# Nanobody mutations against a DUF11 domain-containing protein

Target, a DUF11 domain-containing protein from Niallia circulans: AYDPDQPLDPDEPGKDPEDPIKTPPTETEVVSSAGELSSKKAVFNANGDAIDGQKVKVGDKLTYKITAENIKEATTIVKNVKVIDNIPEGLSYVPGTLTVNGEAKDDSAVNGQVVKVDNIGSLKGGEKVEVAFTVTVT

Starting nanobody (VHH), numbered sequentially along its chain: EVQLVESGGGLVQAGGSLRLFCAASGFTFSKYFMAWLRQAPGKRREWVALILANGGTDYADSVKDRFTISRDNAKNTVSLQMNSLKPEDTAIYFCARTDGILPALWGQGTQVTVSS

Structure prediction before any mutation:
Amino acid sequence: AYDPDQPLDPDEPGKDPEDPIKTPPTETEVVSSAGELSSKKAVFNANGDAIDGQKVKVGDKLTYKITAENIKEATTIVKNVKVIDNIPEGLSYVPGTLTVNGEAKDDSAVNGQVVKVDNIGSLKGGEKVEVAFTVTVT
Amino acid sequence: EVQLVESGGGLVQAGGSLRLFCAASGFTFSKYFMAWLRQAPGKRREWVALILANGGTDYADSVKDRFTISRDNAKNTVSLQMNSLKPEDTAIYFCARTDGILPALWGQGTQVTVSS
């Protein structure tokens, strides 16, 4: 199954949004779009150490890194990639800290406790996108 | 090719000041967060100061109110003004391009030595 508009859940492997092949302007052929998104989410403290259930205190800053990758062959593509993350209760987004592949992005992608990055485009097989942002423990 | 080149290190007496510079090339500098890290002999590398693309700054507690990070997007440079230096500030200082507060790339470093 595939869904070209499927949002990526960072705690769930993405489903392959596959377009039925629509032929190019010639009578050609079949472009495989059977890519598959896999995602990972990691959280780091201010020292750069990964958090795996460690205790935190009010005022601590944590960095979330969400990586989505098309894990299939280079001939595949996943279109309309989106990264959506729900910031847990007790954490507050720090304005100005959102990045996509290291480049700063507008805070308009963050509404309340939801981070939604929906202008990523497509990932060919083997390509990835990394979304990162910082939160404060409240 | 991304390059980060630090300069401005040297020997300074405790209580003195020093300004470090970092020249960046090979990427769209204004879109990235930048940081200074340091590593004293036998210690882990630690972050010192962070400057966001929008100019927002953050500092390690040990240097807060003594160090000031700044950037010049027109010249692709990051600076670290270090005042009221202490012997424990002795370290190699690295300019870094970061992702959030996480260093991704850094230069060769510049030595700062603070004598008592």

The site spans a strand surface that includes target Phe44, Lys61, Thr63, Lys65 and Thr134, and loop-rich stretches at Ala46–Asp49 and Pro95–Ala104. The nanobody meets it with all three CDRs and framework residues Arg44 and Trp47. All structures and binding changes here are computed, not measured. Each design mutates the best one so far, called the working design.

## Design 1: Phe33 to Tyr, Gly100 to Arg

Phe33 in CDR1 rests on target Thr97, Thr99 and Ala104, while Gly100 in CDR3 grazes target Thr99 and Thr134. Predicted recognition of the target is far poorer in this variant, which has no reliable pose. Arginine may crowd the space glycine occupies, though the tyrosine could also be responsible.

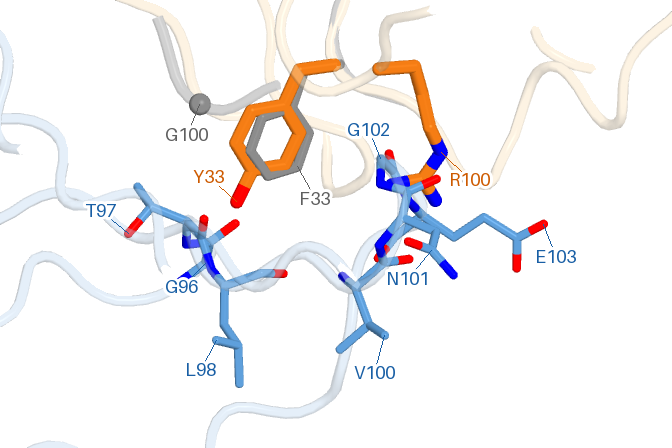
Binder Gly100 to Arg and Phe33 to Tyr, overlaid on the earlier pose near target Gly96–Leu98 and Val100–Glu103, with old side chains gray, new ones orange and target residues blue. The close-ups each come from a single predicted structure, whose polar contacts are dashed; the text follows the consensus of the predictions, so the two can differ.

## Design 2: Asp58 to Lys, Gly100 to Gln

Asp58 in CDR2 forms a salt bridge with target Lys61, and Gly100 lightly touches the target. Next to the working design, this variant is predicted to bind far worse. Its placement is uncertain. Lysine facing lysine could repel, and glutamine could be too bulky.

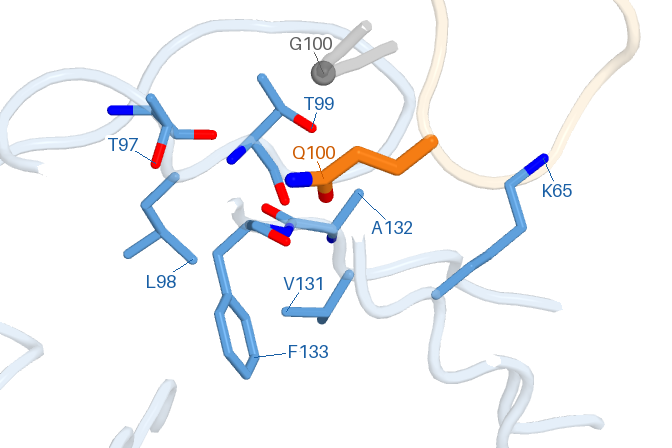
Binder Gly100 to Gln, overlaid on the earlier pose near target Lys65, Thr99 and Ala132.

## Design 3: Asp58 to Ala, Ile101 to Thr

Asp58 pairs with target Lys61, and Ile101 in CDR3 lies against target Ala46. In modelled binding, the variant is severely impaired. No dependable complex emerges, and the lost charge cannot be separated from the lost hydrophobic surface.

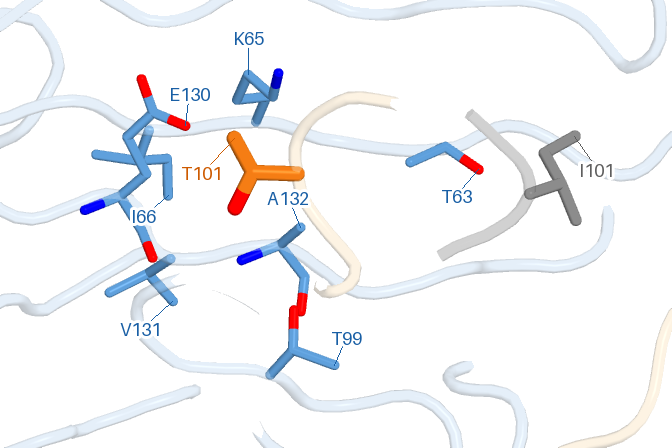
Binder Ile101 to Thr, overlaid on the earlier pose near target Thr63, Lys65 and Ala132.

## Design 4: Tyr32 to His, Phe33 to Thr

In CDR1, Tyr32 covers target Gly102 and Glu103, beside Phe33 on the target's threonines. Together the mutations sharply weaken predicted affinity. The pose is unresolved, and the contacts do not reveal which mutation matters.

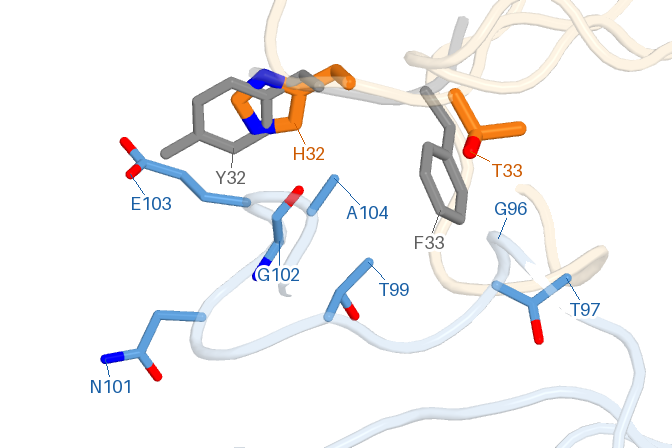
Binder Tyr32 to His and Phe33 to Thr, with target Thr97, Thr99 and Gly102–Ala104.

## Design 5: Phe33 to Ile, Gly56 to Asn

Phe33 contacts target Thr97, Thr99 and Ala104, whereas Gly56 in CDR2 has no steady partner. The model says this pair strengthens the interface, and it becomes the working design.

Ile33 keeps only target Thr99, and Asn56 makes no lasting contact. Binder Asp99 gains a salt bridge to target Lys65, and the Gly100 backbone hydrogen-bonds to target Thr99. Binder Leu52 leaves target Thr97, and Ile101 leaves target Ala46. The smaller residue at 33 may let CDR3 settle differently, but neither mutation is tested alone.

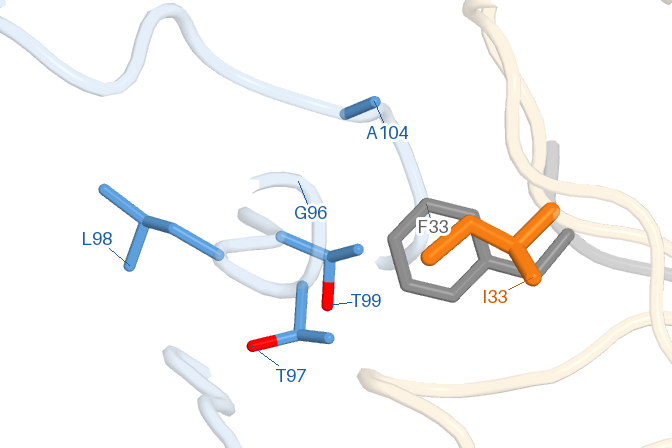
Binder Phe33 to Ile, with target Gly96–Thr99 and Ala104.

## Design 6: Ala104 to Glu

The binder's Ala104, in CDR3, has no steady target contact. With glutamate, predicted affinity drops steeply and no convincing pose remains. Contacts do not explain this; the larger, charged side chain might disturb the loop's shape.

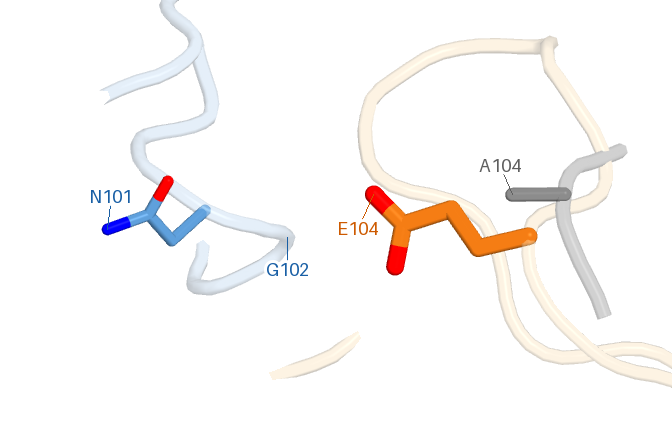
Binder Ala104 to Glu, overlaid on the earlier pose near target Asn101 and Gly102.

## Design 7: Tyr32 to Trp, Asp58 to Leu

Tyr32 lies on target Gly102 and Glu103, and Asp58 pairs with target Lys61. Modelled recognition is much poorer here, with no settled binding position. Tryptophan may overfill its spot, or leucine may suit the neighboring charge poorly.

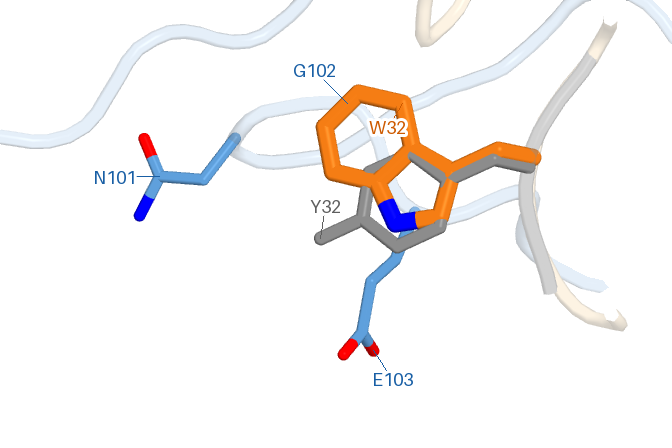
Binder Tyr32 to Trp, overlaid on the earlier pose near target Asn101–Glu103.

## Design 8: Asp58 to Glu

Asp58 holds the salt bridge to target Lys61. Compared with the working design, this variant is predicted to bind about equally well, and Asp58 stays. Glu58 keeps the charge but makes no steady contact. The bridge therefore seems dispensable, at least while the position remains acidic.

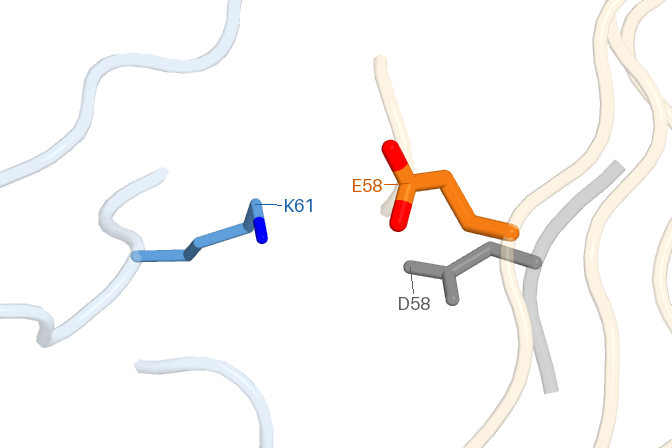
Binder Asp58 to Glu, with target Lys61.

## Design 9: Leu52 to Asn, Thr98 to His

Leu52 in CDR2 sits against target Gly96, and Thr98 in CDR3 brushes target Gly102. Computed binding is badly impaired, and the model cannot place the nanobody reliably. Asparagine may give up useful nonpolar packing, or histidine may strain CDR3.

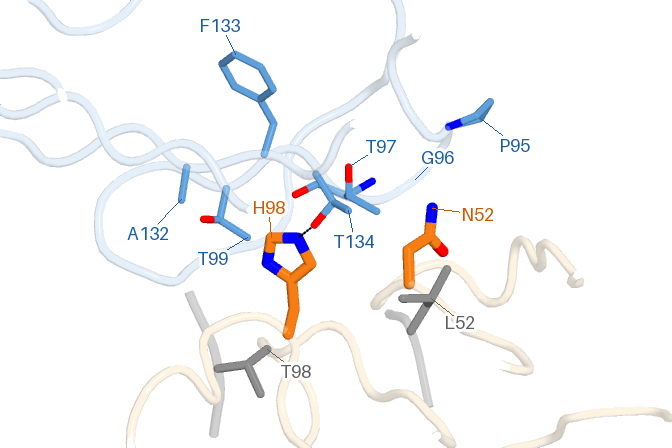
Binder Thr98 to His and Leu52 to Asn, with target Pro95–Thr97, Thr99 and Ala132–Thr134.

## Design 10: Tyr32 to Lys

Tyr32 leans on target Gly102 and Glu103. This mutation greatly weakens predicted affinity.

Lys32 touches target Gly102 and hydrogen-bonds to its backbone, but forms no salt bridge with target Glu103. Binder Ile101 gains contact with target Ala46 and Lys61, plus a backbone hydrogen bond to target Thr134. Meanwhile Asp99 loses its packing on target Lys65, and Gly100 its bond to target Thr99. The resulting CDR3 arrangement may cost more than the new contacts return.

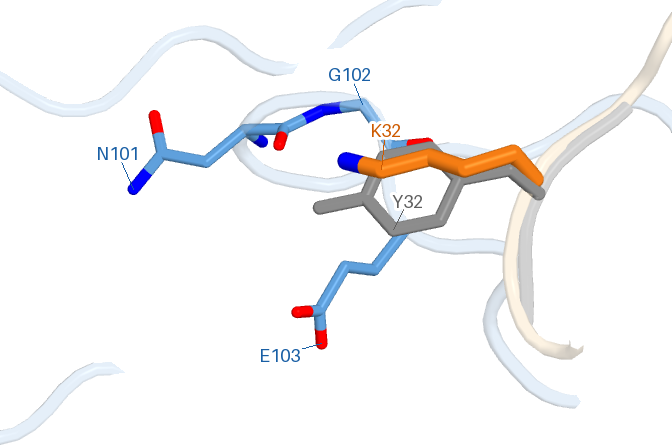
Binder Tyr32 to Lys, with target Asn101–Glu103.

## Design 11: Ile33 to Arg, Asp58 to Phe

Ile33 touches target Thr99, and Asp58 pairs with target Lys61. According to the model, the interface weakens greatly, leaving no trustworthy pose. Arginine may fit the uncharged threonine patch poorly, but the aromatic ring replacing the acid could equally be the cause.

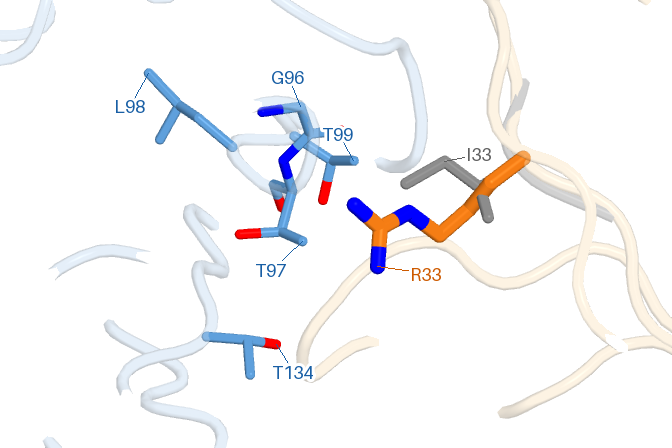
Binder Ile33 to Arg, overlaid on the earlier pose near target Gly96–Thr99 and Thr134.

## Design 12: Lys31 to Tyr, Asp99 to Pro

Lys31 in CDR1 rests on target Glu103 and shares a backbone hydrogen bond with target Ala104. Asp99 in CDR3 pairs with target Lys65, close to the like charge of target Glu130. Predicted affinity is far down, and the pose is undetermined. Proline removes the charge and restricts the backbone, though the tyrosine may contribute too.

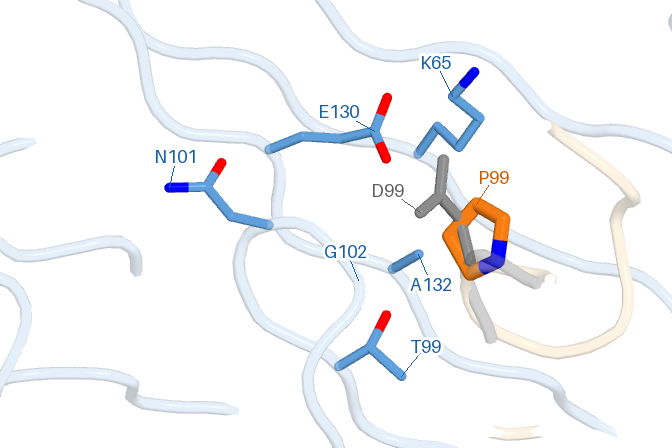
Binder Asp99 to Pro, with target Lys65, Thr99 and Glu130.

## Design 13: Tyr32 to Ser

Tyr32 again starts against target Gly102 and Glu103. Predicted recognition is better with serine, and this becomes the working design.

Ser32 only skims target Gly102, while the Ile101 backbone gains a hydrogen bond to target Thr134. That bond also appears with Lys32, so it cannot be the whole explanation. A short side chain may let CDR3 reach the strand without giving up its other contacts.

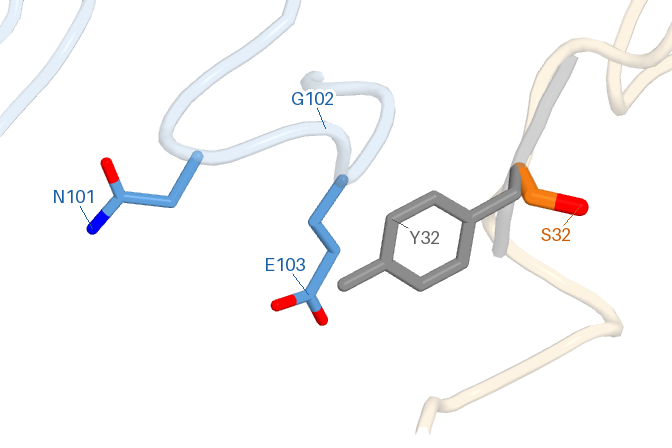
Binder Tyr32 to Ser, with target Asn101–Glu103.

## Design 14: Ile33 to His, Ile101 to Gly

Ile33 now contacts target Thr97 and Thr99. Ile101 lies against target Lys61, Thr97 and Thr134, with its backbone bonded to the last. Set beside the working design, this variant is predicted to bind better, and both mutations carry forward.

His33 keeps both threonine contacts, reaches target Ala104 and hydrogen-bonds to the backbone of target Gly96 and Thr97. The Gly101 backbone bonds to target Thr63 as well as Thr134. Binder Leu52 regains target Thr97, and Trp47 gains packing on target Ala46 and a backbone hydrogen bond to target Asn47. A polar ring plausibly suits the exposed loop backbone, while glycine may let CDR3 lie closer. Their separate contributions are unknown.

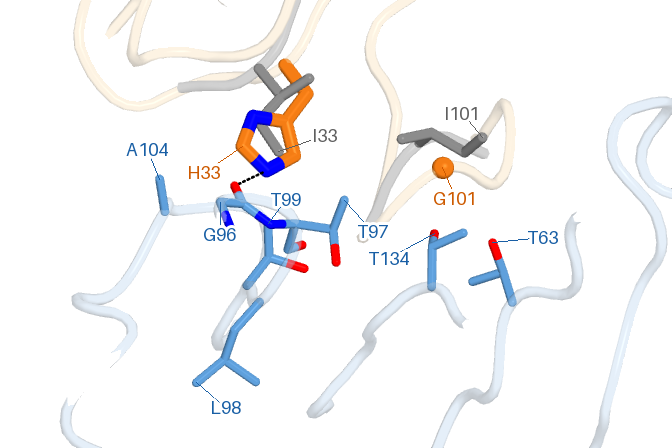
Binder Ile33 to His and Ile101 to Gly, with target Thr63, Gly96–Thr99, Ala104 and Thr134.

## Design 15: Leu52 to Pro, Gly100 to Met

Leu52 covers target Gly96 and Thr97, and the Gly100 backbone bonds to target Thr99. Binding is predicted to be heavily impaired, with no clear docking position. Proline could distort CDR2, and methionine may lack room.

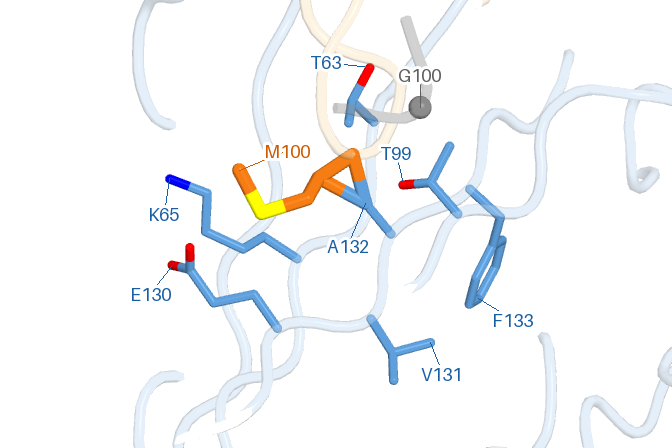
Binder Gly100 to Met, overlaid on the earlier pose near target Thr63, Lys65, Thr99 and Ala132.

## The final design and what the target favors

The best overall is design 14, which carries Tyr32 to Ser, Phe33 to His, Gly56 to Asn and Ile101 to Gly. It is predicted to bind far better than the start, with a confidently modelled interface.

Final sequence: EVQLVESGGGLVQAGGSLRLFCAASGFTFSKSHMAWLRQAPGKRREWVALILANGNTDYADSVKDRFTISRDNAKNTVSLQMNSLKPEDTAIYFCARTDGGLPALWGQGTQVTVSS

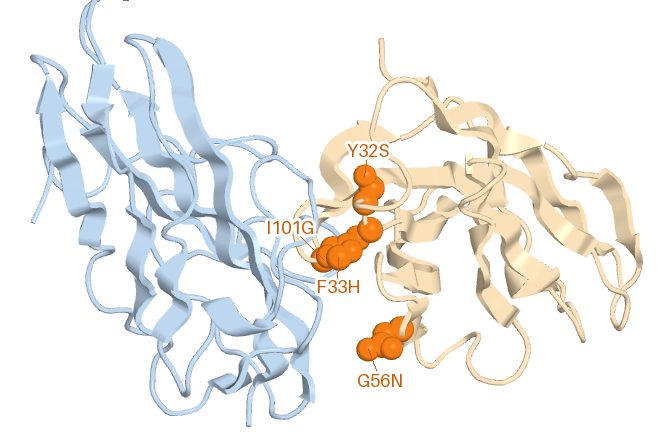
The final complex, with the target pale blue, the binder pale orange and side chains that differ from the start as orange spheres.

The predictions favor a compact CDR3, with glycines at 100 and 101 whose backbone bonds to target Thr99, Thr63 and Thr134. On either side, acidic Asp99 meets target Lys65, and hydrophobic Leu102 rests on target Phe44, Gly48 and Thr63.

Along the target's Gly96–Ala104 stretch, they favor a small residue at binder position 32, a hydrogen-bonding ring at 33 and nonpolar Leu52, with Lys31 against target Glu103. Framework Arg44 pairs with target Asp49, and Trp47 meets target Ala46 and Asn47, though neither binder residue is varied. Either acid serves at binder position 58.

The clearest things to avoid are lysine at binder position 32 and glutamate at 104, each strongly disfavored alone. Larger residues at 100, non-acidic ones at 58 and replacements for Leu52 or Asp99 also fare poorly in the predictions, but always alongside another mutation, so those cautions are less certain.